Researcher: The target is an ArsR family transcriptional regulator from Actinomycetota.

Target sequence: MAQASWTFLSNYGHVLVYLAKNPDARIRDIASAVGITERSAQGIIAELENAGYVAVKRIGRRNSYRVNPAKKFRHPVEADQSIAPLLKIFS

Starting binder: MEEALKFYEEYKGDEKFIKLIKKNLGRMKKFIKENGFLKAYKAGDEEKLKEIAFEFYDKYLQDDKDLNLLVDDDDNVYYFFMSSYYYQLSQ

Predicted starting complex, target first:
Amino acid sequence: MAQASWTFLSNYGHVLVYLAKNPDARIRDIASAVGITERSAQGIIAELENAGYVAVKRIGRRNSYRVNPAKKFRHPVEADQSIAPLLKIFS
Amino acid sequence: MEEALKFYEEYKGDEKFIKLIKKNLGRMKKFIKENGFLKAYKAGDEEKLKEIAFEFYDKYLQDDKDLNLLVDDDDNVYYFFMSSYYYQLSQ
């Protein structure tokens, strides 16, 4: 499948909005939905968690994800806005 | 067992994956000697191999946040354990 040369969201944004809708997703599901490797998805999730956008809860041998809607965007163009509106657009 | 080898082959070139294996390799080597792994492996007793892998995970790995992003279901926990064994054989 041919993909557009660019999209408005980075893969960080894609993973973020996917996890908001799919809190119990497996890494393989995330990778497939976003169109990236499992390693890339793992790396993105780790960065999102480290920056406080995603909390990961371990239940047995499964992960459950929670997106923090109160966290603010990181880029100066996006300054002082929470990510809540972004999550709502794709809810 | 064929799926576990396929998993290892997919990830063995990944530096972060190998780092996670190396972090636990000493404990893994000792655990394999003490828990009947080689007997089960030679017999093709995959049910027993999974049991051993889950015991190791529960005892030593369950609090490793970096690993837990990779091993996000029972299959991946088992595949990581088997990957650690295949890594040992390659050394």
């Amino acid at each position: 499948m041919a993909q557009a040369s660019w999209t408005f969201l980075s893969n960080y944004g894609h993973v973020l909005v996917y996890l908001a809708k799919n809190p119990d997703a497996r890494i393989r599901d995330i990778a497939s939905a976003v169109g990236i490797t499992e390693r890339s998805a793992q790396g993105i999730i780790a960065e999102l968690e480290n920056a406080g956008y995603v909390a990961v809860k371990r239940i047995g041998r499964r992960n459950s994800y929670r997106v923090n809607p109160a966290k603010k965007f990181r880029h100066p163009v996006e300054a002082d806005q929470s990510i809540a509106p972004l999550l709502k657009i794709f809810s | 067992m064929e799926e576990a080898l396929k998993f290892y082959e997919e990830y063995k070139g990944d530096e972060k994956f190998i780092k996670l294996i190396k972090k636990n390799l000493g404990r893994m080597k000792k655990f394999i000697k003490e828990n009947g792994f080689l007997k089960a492996y030679k017999a093709g007793d995959e049910e027993k191999l999974k049991e051993i892998a889950f015991e190791f995970y529960d005892k030593y790995l369950q609090d490793d946040k970096d690993l837990n992003l990779l091993v996000d279901d029972d299959d991946n926990v088992y595949y990581f354990f088997m990957s650690s064994y295949y890594y040992q054989l390659s050394q």

Modeller: Every structure, gain, loss and neutral effect here is computed, not measured.

Researcher: What happens on changing the binder's valine 71 to isoleucine?

Modeller: The predicted effect is neutral, so the starting design remains the incumbent. Either loop residue hydrogen-bonds to target Arg58 through its backbone, which probably makes the extra methyl group unimportant.

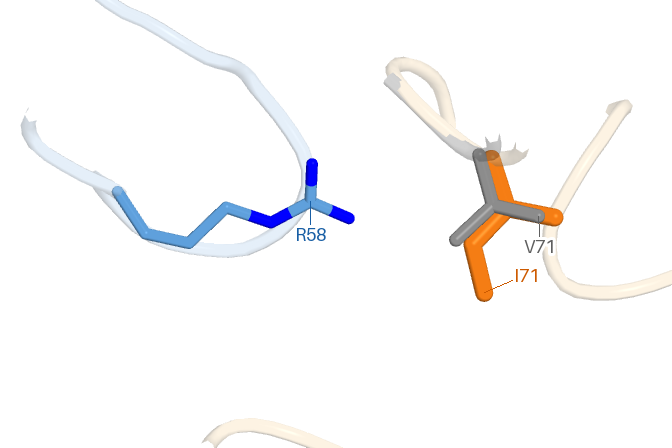
Valine 71 to isoleucine beside Arg58, with the old side chain gray, the new one orange and target residues blue. Here and below, any dashes link polar atoms that lie close in one sampled model; the description keeps to bonds found in a majority of the models.

Researcher: And lysine 16 to tyrosine, asparagine 68 to glutamate and leucine 69 to tryptophan?

Modeller: A large predicted loss. In the incumbent, Lys16 sits near the like-charged target Arg39, while in helix 5, Asn68 hydrogen-bonds to target Arg58 and Asn63, and Leu69 rests against target Ala46 and Val56. The variant has no reliable placement. Tryptophan may be too bulky, but this step cannot separate the changes.

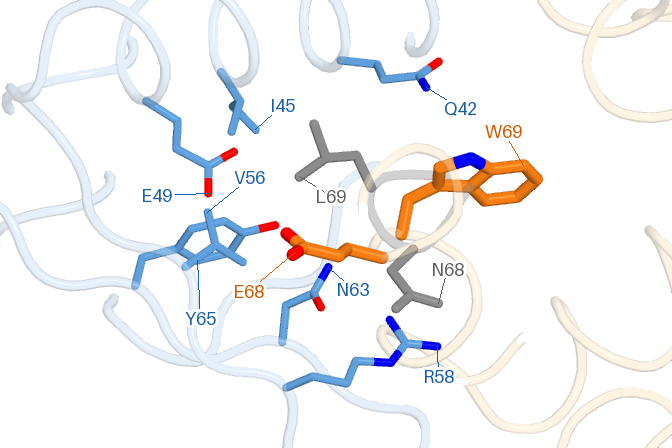
Asparagine 68 to glutamate and leucine 69 to tryptophan, overlaid on the earlier pose near Val56, Arg58 and Asn63.

Researcher: What about leucine 69 to valine?

Modeller: It is predicted to bind worse, and its position on the target becomes uncertain. Valine is hydrophobic too, but may be too short to reach target Ala46 and Val56.

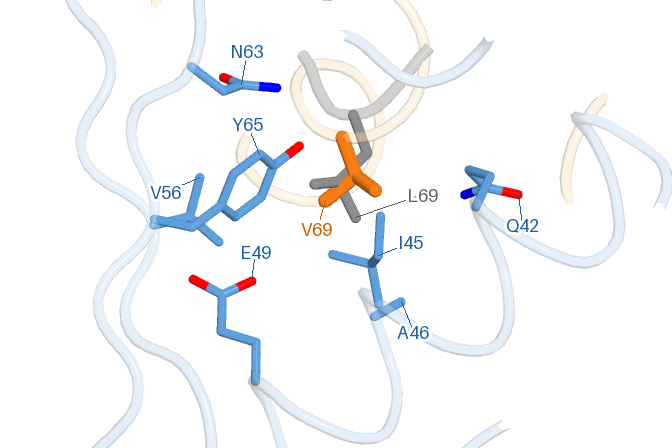
Leucine 69 to valine near target Ile45, Ala46 and Val56.

Researcher: In helix 1, tyrosine 11 to phenylalanine?

Modeller: The predicted effect is positive, and this becomes the incumbent. Tyr11 hydrogen-bonds to target Glu38 and lies against Arg39; Phe11, lacking the hydroxyl, packs against both. Binder Asn76 also gains hydrogen bonds to target Arg28 and Glu38. The ring seems to matter more than the hydroxyl.

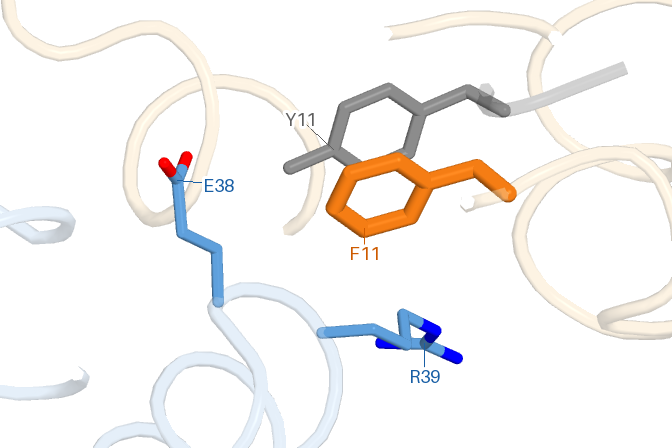
Tyrosine 11 to phenylalanine beside target Glu38 and Arg39.

Researcher: Phenylalanine 17 to tyrosine, leucine 70 to methionine and valine 77 to isoleucine?

Modeller: Predicted binding is essentially unchanged, so the incumbent stays. Residue 17 has no lasting target contact either way. Met70 keeps the packing on target Gln42 and adds a backbone hydrogen bond, while Ile77 still leans on target Arg61. Elsewhere, binder Asp66, Asp73 and Asn76 lose polar links to target Gln42, Arg26 and Arg28 respectively, perhaps offsetting any benefit.

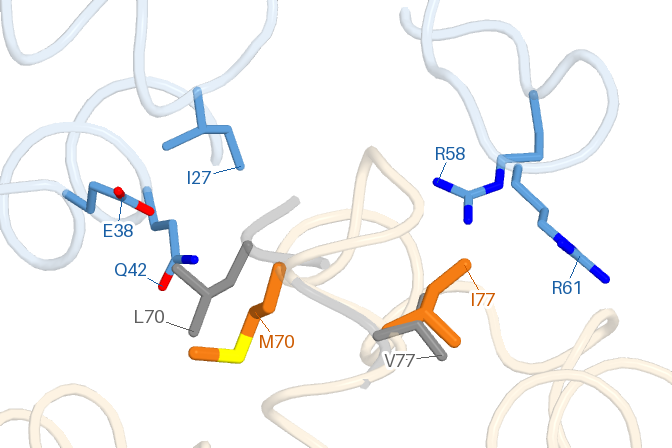
Leucine 70 to methionine and valine 77 to isoleucine, with target Gln42 and Arg61.

Researcher: How does leucine 69 to phenylalanine fare?

Modeller: The modelled interaction gets much weaker. The incumbent's Leu69 nestles against target Ile45, Ala46 and Val56, whereas the variant finds no dependable fit. With valine also unfavorable, this patch appears to select for shape as well as hydrophobicity.

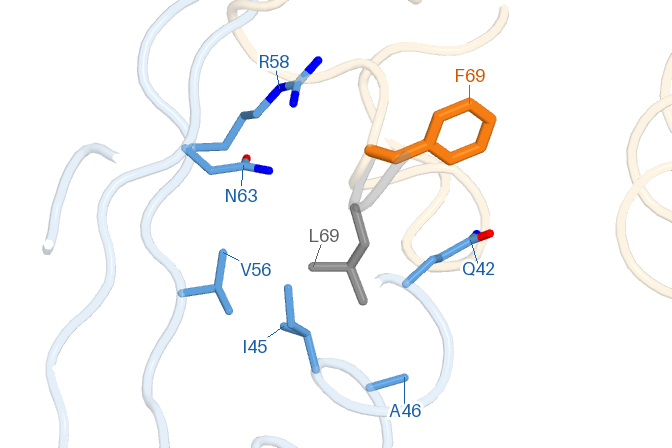
Leucine 69 to phenylalanine, overlaid on the earlier pose near target Ile45, Ala46 and Val56.

Researcher: In helix 6, asparagine 76 to aspartate?

Modeller: The predicted effect is strongly negative, with no clear binding arrangement. Asn76 hydrogen-bonds to target Arg28 and Glu38. Aspartate could suit the arginine, but it removes the amide donor and may repel the glutamate.

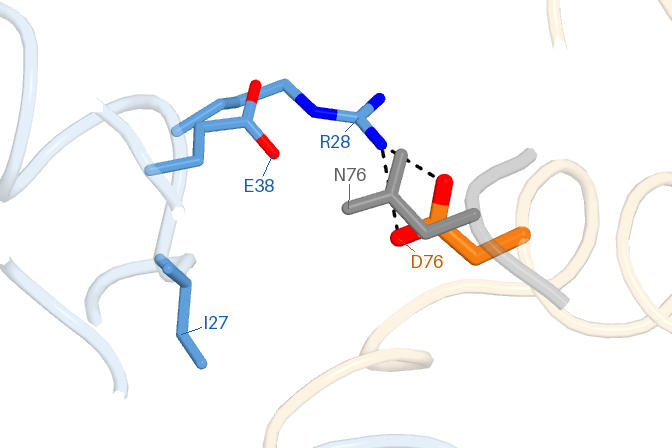
Asparagine 76 to aspartate near target Arg28 and Glu38.

Researcher: And leucine 70 to asparagine?

Modeller: That is expected to be a far weaker binder, and its placement is unresolved. Leu70 packs against target Gln42. Although glutamine is polar, its carbon stem offers a packing surface that a short, polar asparagine probably covers poorly.

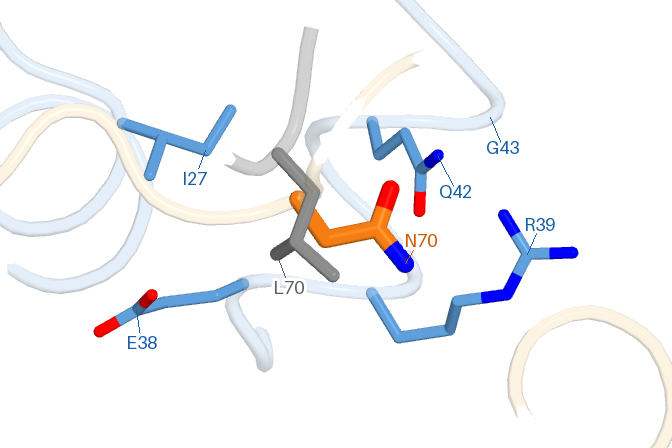
Leucine 70 to asparagine, overlaid on the earlier pose near target Glu38 and Gln42.

Researcher: What of phenylalanine 11 to tyrosine, aspartate 63 to glutamate and leucine 69 to phenylalanine?

Modeller: A large predicted loss, without a trustworthy pose. The loop residue Asp63 has no stable target contact, and Tyr11 undoes an earlier gain. Phe69 alone already disrupts the modelled fit at target Ile45, Ala46 and Val56, so it could explain this result.

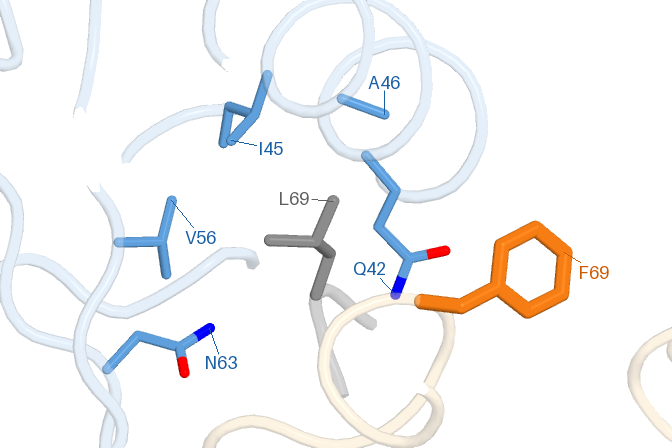
Leucine 69 to phenylalanine near target Ile45, Ala46 and Val56.

Researcher: Phenylalanine 11 to methionine, leucine 67 to alanine and leucine 70 to methionine?

Modeller: This is predicted to bind much worse, with no settled orientation. Met70 is tolerated beside target Gln42 in an earlier combination, so suspicion falls on the others. Met11 removes the ring against target Glu38 and Arg39. Leu67 does not consistently touch the target, but might support the binder's fold.

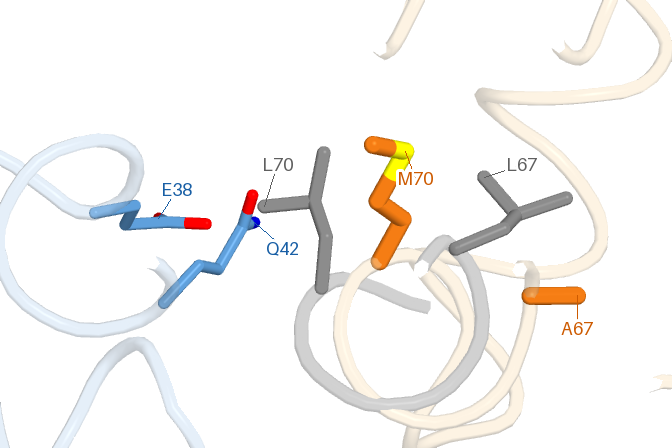
Leucine 67 to alanine and leucine 70 to methionine, with target Glu38 and Gln42.

Researcher: Aspartate 14 to serine, leucine 70 to phenylalanine and aspartate 75 to glutamate?

Modeller: A predicted gain, making this the incumbent. Phe70 keeps the packing on target Gln42. Ser14 and Glu75 only graze target Arg39 and Arg28 respectively, where the aspartates form salt bridges. Binder Asp66 and Asn76 lose their hydrogen bonds to the target, but binder Glu10 now packs on Arg39 and hydrogen-bonds to the backbone of Glu38 and Arg39. That grip or the larger ring may compensate, though no single change can take the credit.

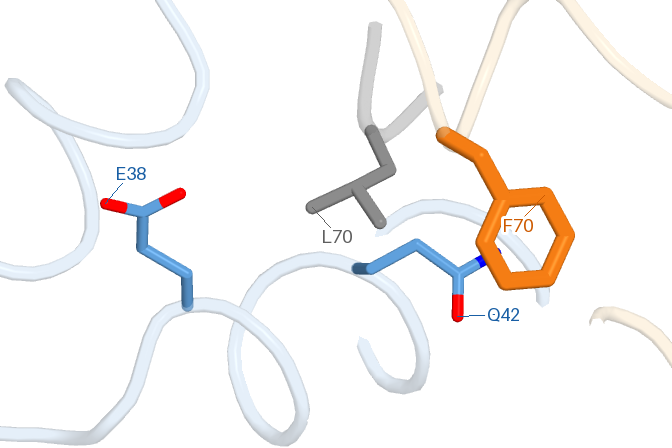
Leucine 70 to phenylalanine beside target Glu38 and Gln42.

Researcher: Leucine 69 to glutamate, aspartate 73 to glycine and glutamate 75 to proline?

Modeller: The modelled interaction becomes far weaker, and no convincing complex emerges. Glu69 would put a charge on the target's hydrophobic patch. Gly73 removes a loop side chain that packs on target Arg26 and pairs with Arg28, and proline may distort helix 6. Any of these could contribute.

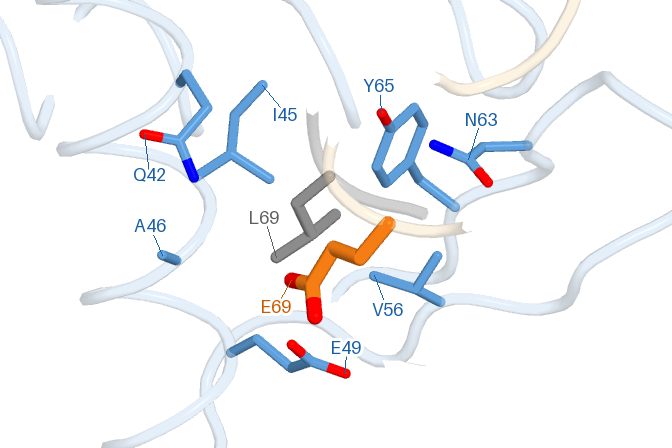
Leucine 69 to glutamate, overlaid on the earlier pose near target Ile45, Ala46 and Val56.

Researcher: In the binder's helix 3, leucine 38 to glutamate?

Modeller: The predicted effect is negligible, and the change is not kept. Neither residue engages the target steadily. Binder Glu75 and Asn76 gain contacts with target Arg28, without an evident benefit.

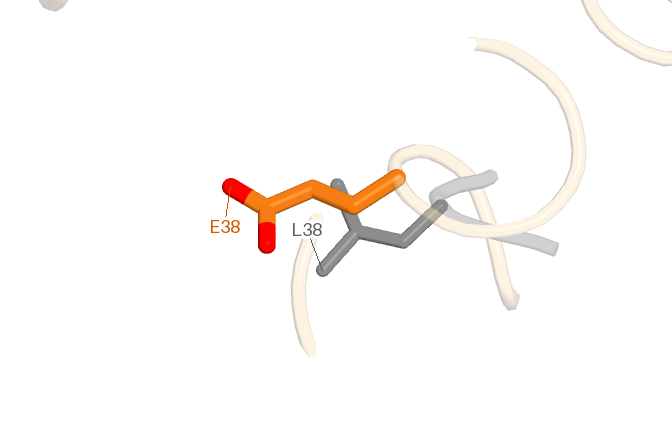
Leucine 38 to glutamate, with no target residue close enough to draw.

Researcher: Phenylalanine 11 to leucine, phenylalanine 70 to aspartate and aspartate 74 to methionine?

Modeller: The predicted effect is heavily negative, leaving the pose in doubt. The incumbent's Phe11 covers target Glu38, Arg39 and Gln42, Phe70 also meets Gln42, and Asp74 forms a salt bridge with target Arg61. Ring packing and charge pairing go together, so their shares are unknown.

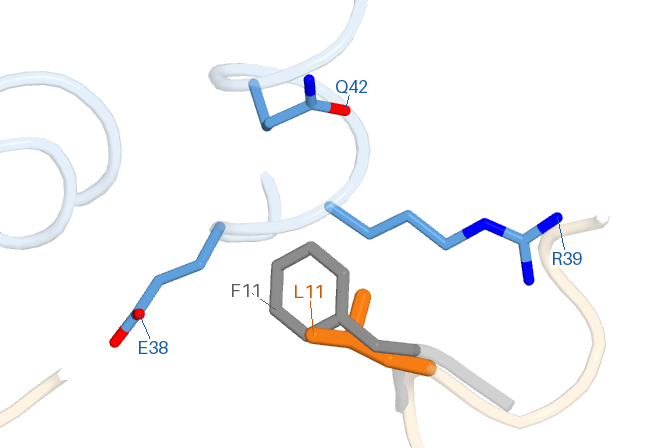
Phenylalanine 11 to leucine, overlaid on the earlier pose near target Glu38, Arg39 and Gln42.

Researcher: Leucine 5 to lysine, isoleucine 32 to lysine and tyrosine 86 to phenylalanine?

Modeller: This is expected to be a much stronger binder, and it becomes the incumbent. These positions, in helices 1, 2 and 6, make no persistent target contact before or after. Binder Leu69 gains a backbone hydrogen bond to target Gln42, which hardly explains so large an effect. The changes may act through the binder's own fold.

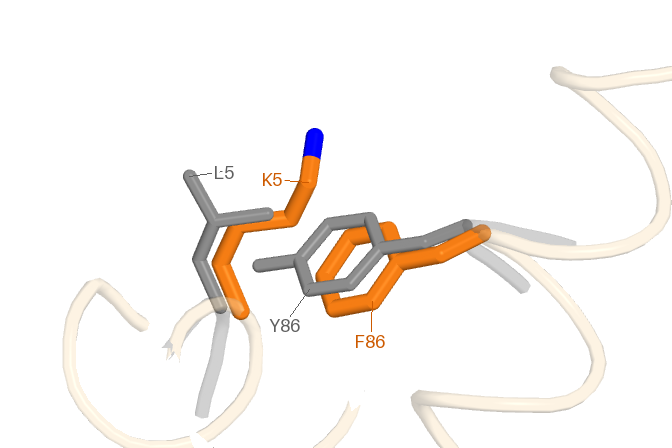
Leucine 5 to lysine and tyrosine 86 to phenylalanine, with no target residue close enough to draw.

Researcher: Glutamate 10 to asparagine, asparagine 68 to serine and aspartate 74 to asparagine?

Modeller: A large predicted loss, with no secure placement. The shorter Asn10 may miss the target backbone at Glu38 and Arg39, Ser68 may disturb the hydrogen bonds to target Arg58 and Asn63, and neutral Asn74 cannot form a salt bridge with target Arg61. Which matters most is unclear.

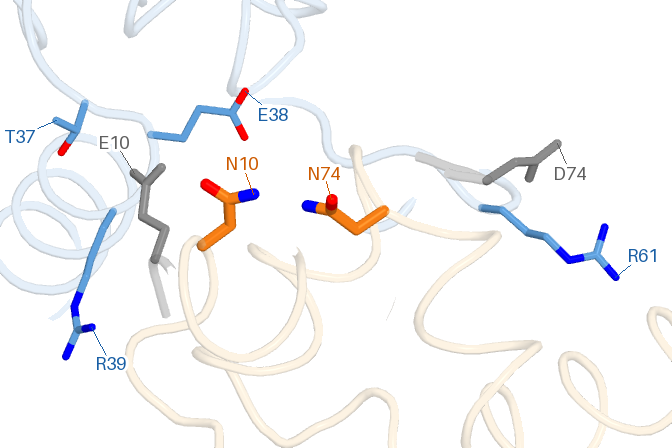
Glutamate 10 to asparagine and aspartate 74 to asparagine, with target Glu38, Arg39 and Arg61.

Researcher: Phenylalanine 54 to tyrosine, aspartate 73 to glutamate and aspartate 74 to serine?

Modeller: It is predicted to bind worse, so the incumbent stands. Tyr54, in helix 4, still packs on target Arg61, and Glu73 retains the salt bridges to target Arg26 and Arg28. Ser74 trades a salt bridge with Arg61 for a hydrogen bond, a plausible cause that is not tested alone.

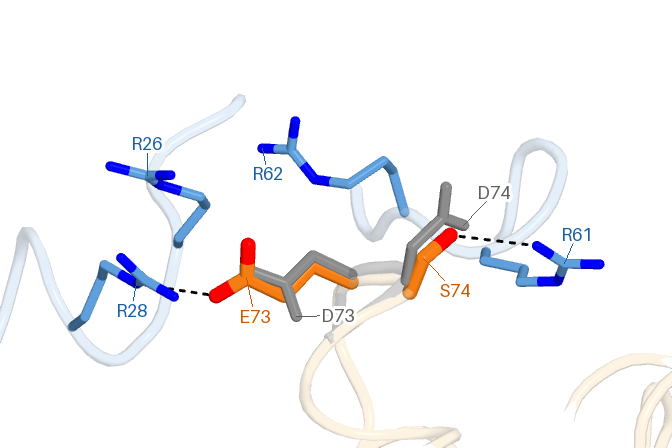
Aspartate 73 to glutamate and aspartate 74 to serine, with target Arg26, Arg28 and Arg61.

Researcher: Which design is best overall?

Modeller: The incumbent, predicted to bind far better than the start, with a confidently modelled interface. It carries Lys5, Phe11, Ser14, Lys32, Phe70, Glu75 and Phe86.

Final binder: MEEAKKFYEEFKGSEKFIKLIKKNLGRMKKFKKENGFLKAYKAGDEEKLKEIAFEFYDKYLQDDKDLNLFVDDDENVYYFFMSSYFYQLSQ

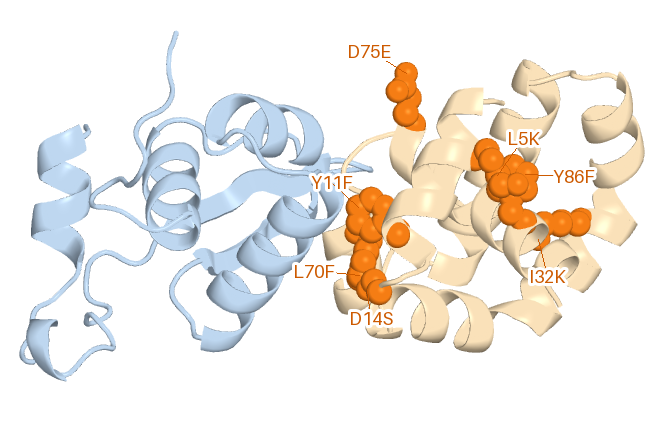
The final complex, with the target pale blue, the binder pale orange and side chains that differ from the start as orange spheres.

Researcher: What does this target want from a binder?

Modeller: The predictions favor leucine at binder position 69, against the target's Ala46 and Val56 patch, phenylalanine at 11 over target Glu38 and Arg39, and a sizeable hydrophobic residue at 70 against target Gln42.

Around these, the favored design has Glu10 gripping the target backbone at Glu38 and Arg39, and Tyr57, Asn68 and the Val71 backbone hydrogen-bonding to target Arg58. Acidic residues suit the target's arginines: Asp72, Asp73 and Glu75 near Arg26 and Arg28, and Asp58 and Asp74 at Arg61, where binder Phe54, Tyr57 and Val77 also pack. Evidence for these roles comes mostly from modelled contacts and combined changes.

The predictions argue against shrinking or enlarging Leu69, a short polar residue at 70, and aspartate at 76 near target Glu38. Positions away from the interface also deserve attention, since changes there bring the largest predicted gain.